The UPF0102 protein DCX01_04480, from Bacteroidota, posed a problem of mixed chemistry. Along one helix and the neighboring strand, acidic and basic side chains lay among aliphatic ones, so a nanobody covering the nonpolar surface also had to accommodate charges of both signs. All structures and binding effects described here were computed, and none was tested by experiment.

Target sequence: MPPQRIRTSLKSYVVHPKSTNNVSQHKQQLGKEGEEIATAHLIKEKYKILARNYRSGRAEIDIVAMKDDLIIIVEVKTRETDKYGNPEESVGTGKINMLAQGAEDFMLDKDLHNNVRYDIISIIKNQYKTDVHHLIDAFWPGLY

Starting nanobody: EVQLVESGGGLVQAGGSLRLSCVASGITLNSRLMAWYRQPPGNERDWVATIYKSYILYADSVKGRFTVSRDNAKNTLYLQMNSLEPEDTATYYCWDVRLMIWGQGTLVTVSS

Backbone model:
Amino acid sequence: MPPQRIRTSLKSYVVHPKSTNNVSQHKQQLGKEGEEIATAHLIKEKYKILARNYRSGRAEIDIVAMKDDLIIIVEVKTRETDKYGNPEESVGTGKINMLAQGAEDFMLDKDLHNNVRYDIISIIKNQYKTDVHHLIDAFWPGLY
Amino acid sequence: EVQLVESGGGLVQAGGSLRLSCVASGITLNSRLMAWYRQPPGNERDWVATIYKSYILYADSVKGRFTVSRDNAKNTLYLQMNSLEPEDTATYYCWDVRLMIWGQGTLVTVSS
Repeated sequence: MPPQRIRTSLKSYVVHPKSTNNVSQHKQQLGKEGEEIATAHLIKEKYKILARNYRSGRAEIDIVAMKDDLIIIVEVKTRETDKYGNPEESVGTGKINMLAQGAEDFMLDKDLHNNVRYDIISIIKNQYKTDVHHLIDAFWPGLY
Repeated sequence: EVQLVESGGGLVQAGGSLRLSCVASGITLNSRLMAWYRQPPGNERDWVATIYKSYILYADSVKGRFTVSRDNAKNTLYLQMNSLEPEDTATYYCWDVRLMIWGQGTLVTVSS
């Protein structure tokens, strides 16, 4: 996903909203479809789905799943092309910290004591294909 | 209140066919992520198939024999089961993945 869009104090440029609104709505819809496809993949791979779109404070977790007594926090990334490679399969430090806080909150809320693993599911979806790439143990919350 | 009600189970000879139905109320099935599971007697629930729009996945054990489909006008999810085997004997459930809601199940017994 290209990080070219800047949303700052340039409010007067928001008046070109039709093209911008269509792109934002398309990306939002693509993200929602990606989450459904990721969930279907996890179910096929024998994961138990514990929660979708879990929110606690500022944290938002796309999918919380379980397999082999492990709690898996899943971040889903969806795009229409595979041209951009590896950068779209990583998570920034601020997001990692928020996901770790959300995971802790989820574990406390459910009185769970399992070990936690963080995965990325990267999806390429367009009119020609749907490709699912599951990055197991993709990142590790730490001193962030 | 959201409810899922499965039907169409029964006793069938090996090699036979059945079509299961899952009628939803309180939600519209159109474009929802839905799944079929089965629970053989004395065992845990096993995943059978998942459908999201035209994206459909099957468990290896049923691939080629079972087909999932949806009738949006009737708000109904179907599982067409062909070439049934005794190991397909189970209570079959439909599952709304987002709401984490099961139906009551419908029993399928396949005799040899």

Residues are numbered sequentially along each chain, not by an antibody scheme, and every swap was made in the nanobody. At the outset, its CDR1 and CDR2 lay against the target helix from E33 to K44, while CDR3 reached the strand at target I49 and L50.

## Mutant 1: L33M+L57Y

L33M+L57Y ranked far worse than the starting design, which remained the current lead. Binder L33 had rested on target E36 and T39, and binder L57 on target A40 and K44. The mutant could not be placed reliably, so the damage could not be traced to either swap.

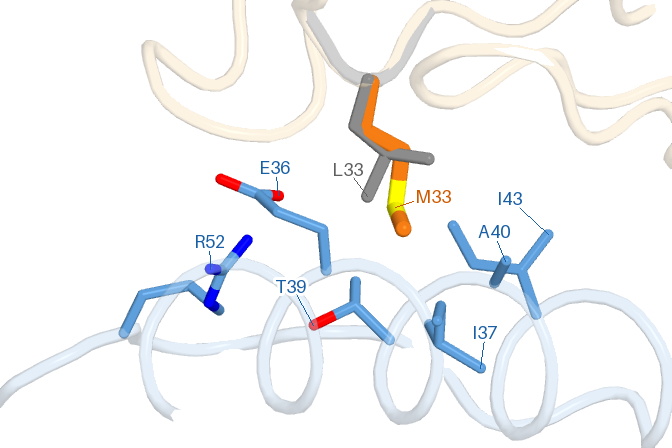
L33M overlaid on the earlier pose near target E36 and T39, with the old side chain gray, the new one orange and target residues blue. Here and below, any dashes link polar atoms that lie close in one sampled model; some don't hold up in repeat predictions, and the text doesn't count them.

## Mutant 2: Y52H+Y55M

Predicted affinity fell steeply with Y52H+Y55M. The two tyrosines had shared target I37, with Y52 also covering target E33 and E36, and Y55 reaching target A40 and T130. No dependable pose emerged, perhaps because the replacements offered the helix less surface.

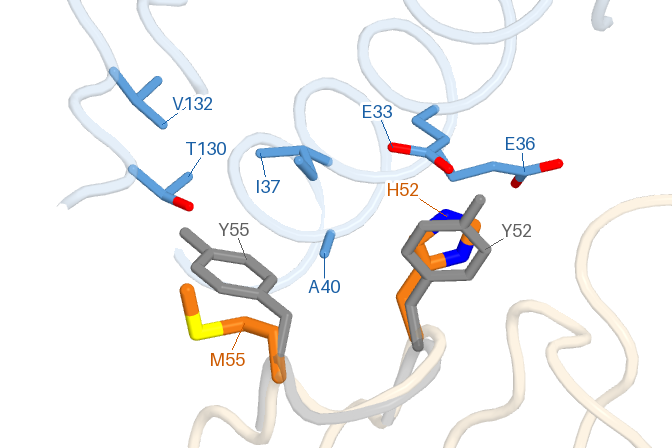
Y52H+Y55M superimposed on the earlier pose beside target E33, E36, I37 and A40.

## Mutant 3: L33S+Y52A

The calculation strongly disfavored L33S+Y52A. Both original side chains had lain against target E36 and its helical neighbors. Shortening them together probably removed much of that packing, although the new arrangement was too uncertain to show it.

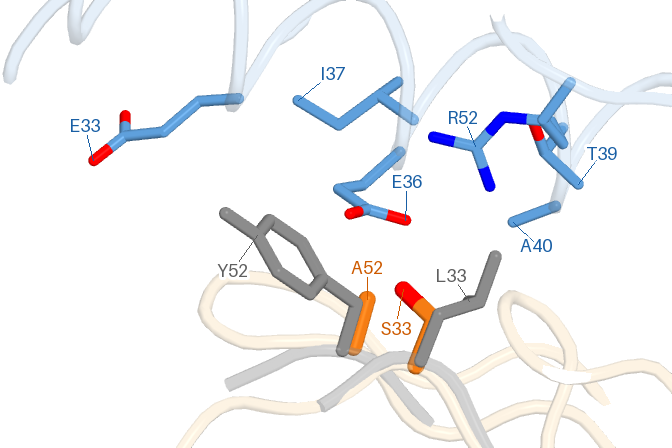
L33S+Y52A laid onto the earlier pose, with target E33, E36, I37 and T39.

## Mutant 4: K53Y+R98S

K53Y+R98S scored above the starting design and became the current lead. It gave up salt bridges from binder K53 to target E33 and from binder R98 to target E36. Y53 merely grazed target Q29, and S98 lightly touched target E36 and R52, while target A40 exchanged binder T50 for L33 as a partner. R98, however, had held a positive charge close to target R52, and relief of that repulsion plausibly outweighed the lost bridges.

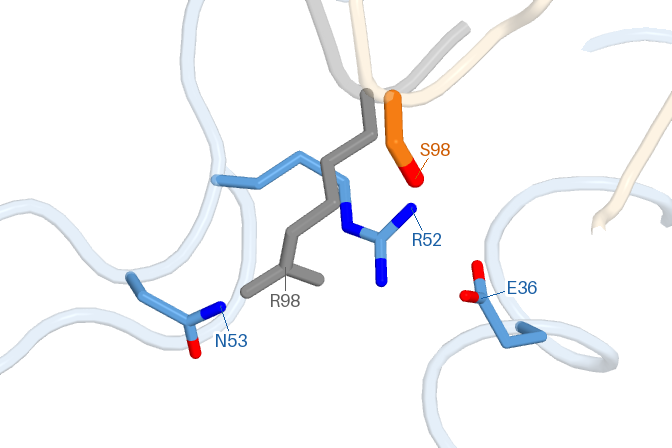
R98S beside target E36, R52 and N53.

## Mutant 5: T50I+M100L

Predicted binding improved with T50I+M100L, and both swaps were kept. Where threonine had met target I43, isoleucine covered A40 as well. Methionine had only brushed target I49 and L50 in the current lead, whereas leucine settled against I49 and A51. Branched hydrocarbons seemed to suit these nonpolar patches, though their contributions could not be separated. In the framework, Y37 gained contact with target I43 and D46 formed a salt bridge with target K46, while binder L33 and Y55 left target A40.

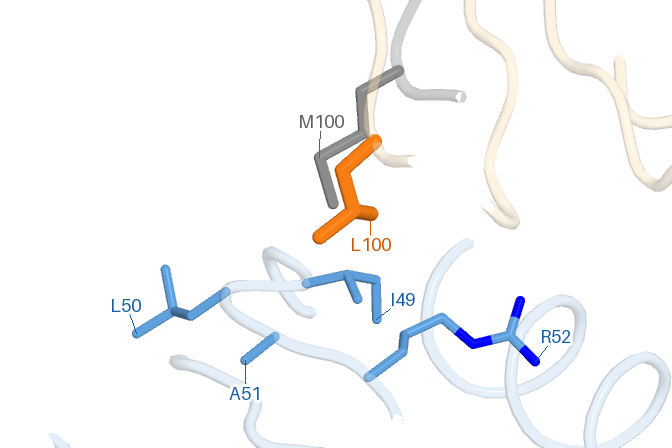
M100L against target I49, L50, A51 and R52.

## Mutant 6: Y53K+Y55Q

Y53K+Y55Q ranked better and took over as the current lead. Y53 had lacked a stable partner, and the returning lysine restored the salt bridge to target E33. Q55 surrendered the tyrosine's contacts with target L10 and I37 and made no lasting ones. The recovered charge pair was a likely benefit, but packing also changed: binder I50 moved from target A40 to K44, which binder L57 released, and binder L100 reached target R52.

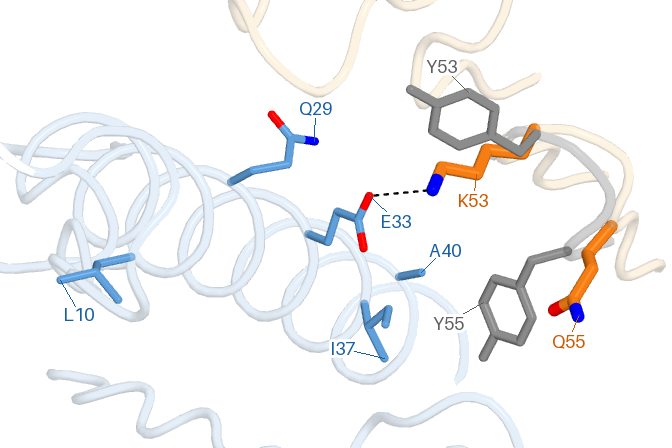
Y53K+Y55Q with target L10, Q29, E33 and I37.

## Mutant 7: K53L+L100I

K53L+L100I scored far below the current lead. L53 lay against target E33 and I37 but could not pair with the acid's charge. I100 retained target I49 and A51 while trading R52 for L50. Binder V97 lost its backbone hydrogen bond to target R52, and binder S98 switched its hydrogen bond from target E36 to R52. New packing on target A40 apparently did not repay these polar changes.

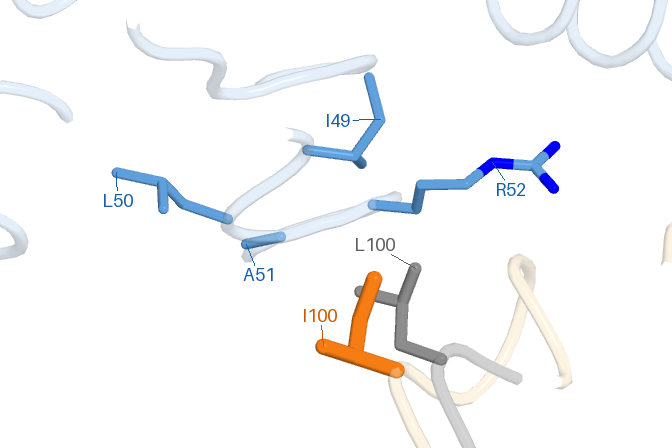
L100I alongside target I49, L50, A51 and R52.

## Mutant 8: L33F+S98T

With L33F+S98T, predicted binding was reduced. Phenylalanine kept the leucine's contacts and added target A40, but threonine lost the serine's hydrogen bond to target E36 and only skimmed R52. Binder W47 also lost its hydrogen bond to the backbone of target I43. The extra nonpolar contact may have been worth less than those bonds.

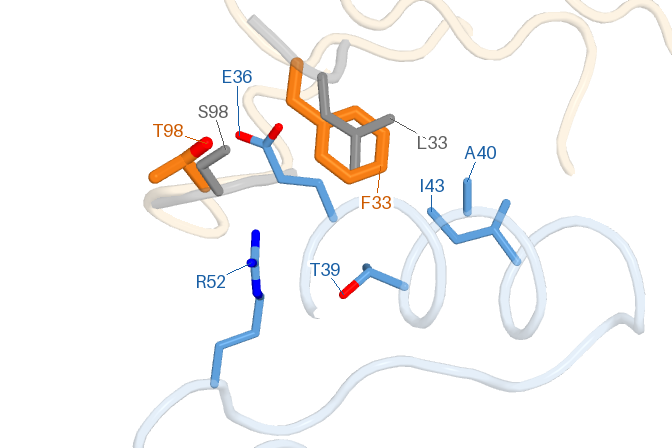
L33F+S98T near target E36, T39, A40 and R52.

## Mutant 9: I50Q+L100Y

I50Q+L100Y was heavily disfavored by the calculation and yielded no credible pose. Binder I50 had leaned on target I43 and K44, and binder L100 on target I49, A51 and R52. A polar amide may have matched the first patch poorly, or a bulky phenol the second.

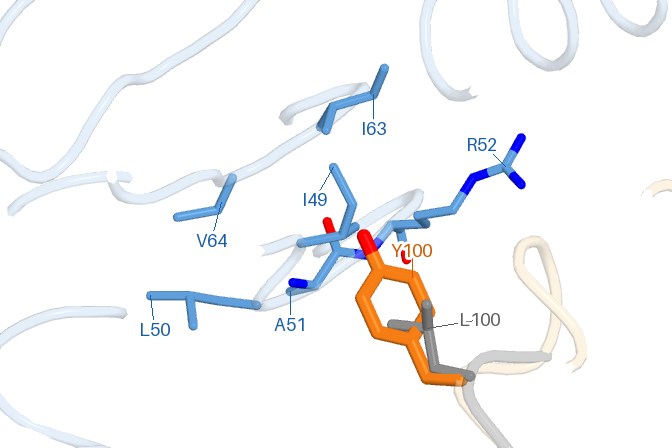
L100Y overlaid on the earlier pose near target I49, A51 and R52.

## Mutant 10: I50T+S98K

Predicted affinity dropped sharply for I50T+S98K. T50 made only glancing contact with target A40 and I43. K98 lost the hydrogen bond to target E36 and returned a positive charge to the vicinity of target R52, possibly reviving the repulsion. The nanobody shifted, and its framework lost the Y37 contact with target I43 and the D46 salt bridge to target K46.

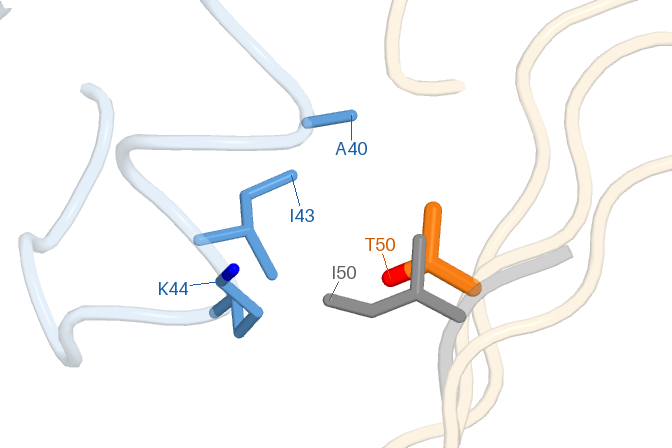
I50T facing target A40, I43 and K44.

## Mutant 11: S98A+L100D

S98A+L100D ranked far below the current lead. Alanine lacked the hydroxyl with which serine could bond to target E36, and aspartate put a charge where leucine had covered target I49 and A51. Burying a carboxylate there would probably be costly, but the modeled placement was too doubtful to confirm this.

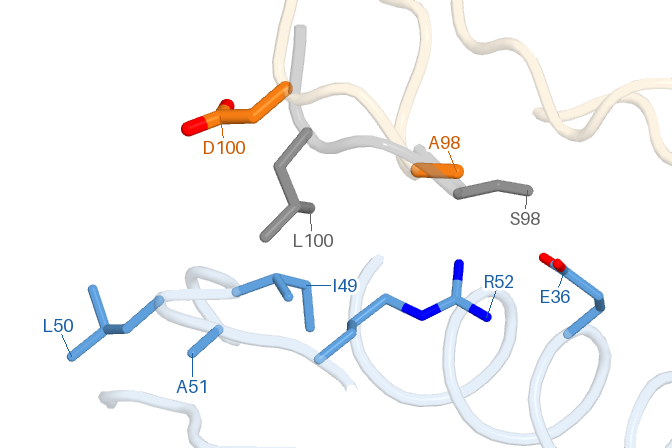
S98A+L100D with target E36, I49, A51 and R52.

## Mutant 12: L33S+L100F

L33S+L100F greatly reduced predicted binding and left the pose unresolved. Serine was probably too short to replace leucine against target E36 and T39, and a rigid phenyl ring may have fitted poorly against target I49 and A51.

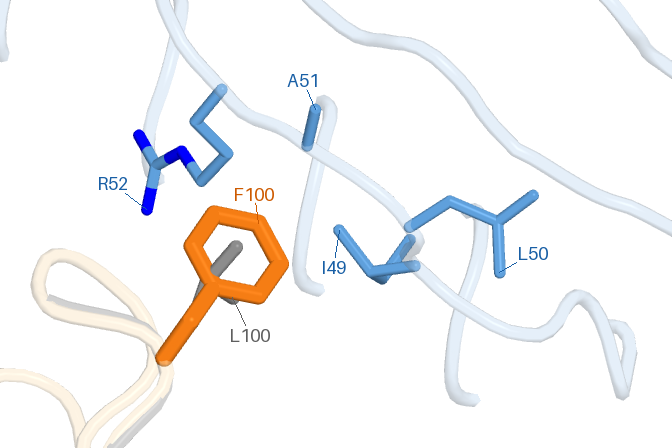
L100F placed on the earlier pose beside target I49, A51 and R52.

## Mutant 13: I50L+L100G

The calculation put I50L+L100G far behind the current lead. Glycine left no side chain to cover the target strand, while leucine moved the branch point of the group that had met target I43 and K44. Without a trustworthy pose, either could have been responsible.

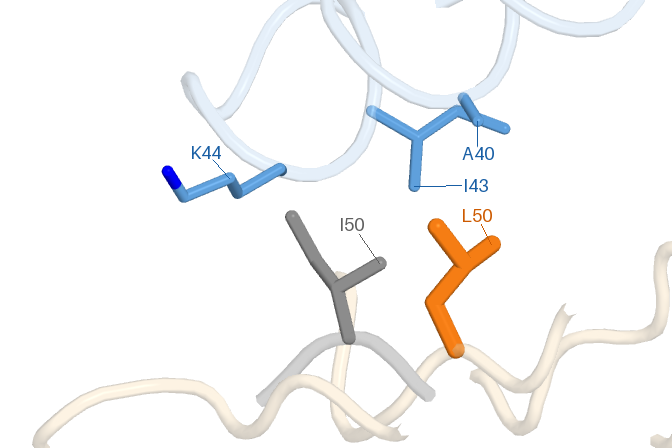
I50L superimposed on the earlier pose at target A40, I43 and K44.

## Mutant 14: L33Q+I50M

For L33Q+I50M, the fall in predicted affinity was large. Branched hydrocarbons that had covered target E36, T39, I43 and K44 gave way to longer, more flexible chains, one of them polar. A poorer fit to the helix seemed likely, though no clear binding geometry was found.

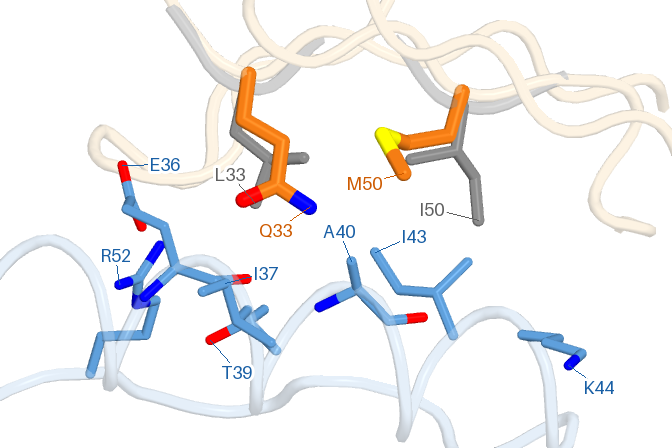
L33Q+I50M laid onto the earlier pose along target E36, T39, I43 and K44.

## Mutant 15: L33T+S98V

L33T+S98V ranked much worse. T33 scarcely reached target E36 and no longer covered T39, while V98 had no hydroxyl to offer target E36. Binder W47 again lost its hydrogen bond to the target I43 backbone, suggesting a looser seat on the helix.

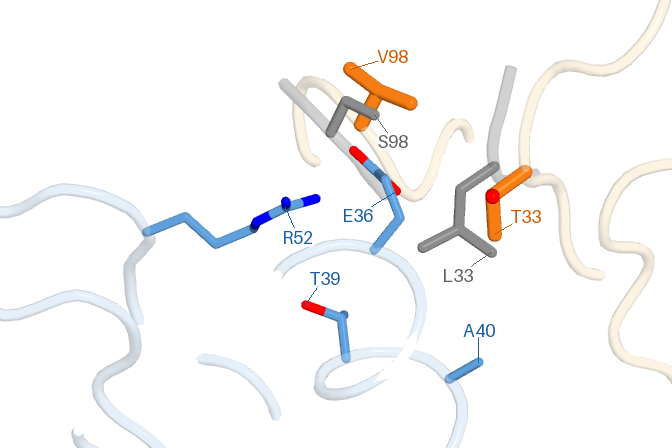
L33T+S98V near target E36, T39 and R52.

## Mutant 16: I50T+S98A

I50T+S98A scored far below the current lead and had no convincing pose. The swaps reduced the nonpolar surface facing target I43 and K44 and removed the hydroxyl near target E36. Since alanine is uncharged, avoiding repulsion from target R52 was apparently not sufficient by itself.

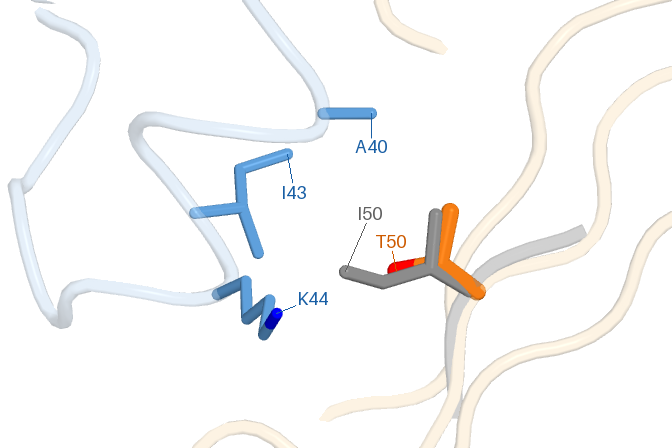
I50T overlaid on the earlier pose beside target A40, I43 and K44.

## What the site favored

Mutant 6 was the best design overall and ranked far better than the start, from which it differed by T50I+Y55Q+R98S+M100L.

Final nanobody: EVQLVESGGGLVQAGGSLRLSCVASGITLNSRLMAWYRQPPGNERDWVAIIYKSQILYADSVKGRFTVSRDNAKNTLYLQMNSLEPEDTATYYCWDVSLLIWGQGTLVTVSS

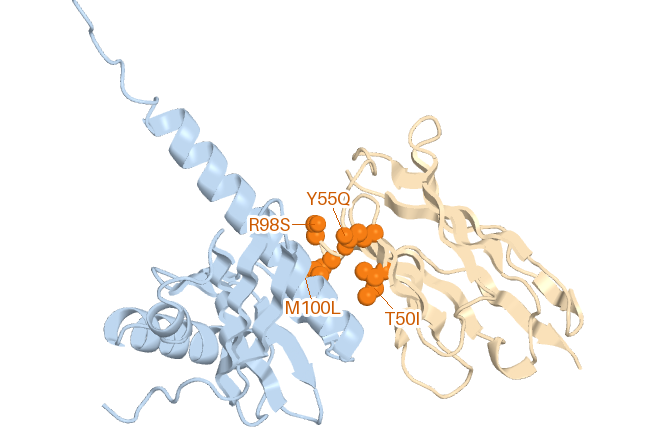
The final complex, with the target pale blue, the binder pale orange and side chains that differ from the start as orange spheres.

The predictions favored a nonpolar center, in which binder Y37, W47, I50, W95 and V97 gathered around target I43. Isoleucine was preferred at binder position 50, leucine at 33 against target E36 and T39, and leucine at 100 against target I49, A51 and R52. Binder Y52 supplied an aromatic face for target E36 and I37, whereas the ring at binder position 55 was dispensable.

Around that center, the favored design matched polar groups: binder K53 with target E33, a small hydroxyl at binder S98 with target E36, and framework E44 and D46 with target K48 and K46. Hydrogen bonds involving backbone atoms tied binder W47 to the helix and V97 to the strand.

Because the swaps came in pairs, each single-position preference remained an inference. Within that limit, the predictions argued against a positive charge at binder position 98, against losing its hydrogen bond to target E36, and against smaller, polar or aromatic replacements at binder positions 33 and 100. At binder positions 50 and 100, even mutants that exchanged leucine and isoleucine were disfavored, suggesting that shape mattered as well as hydrophobicity.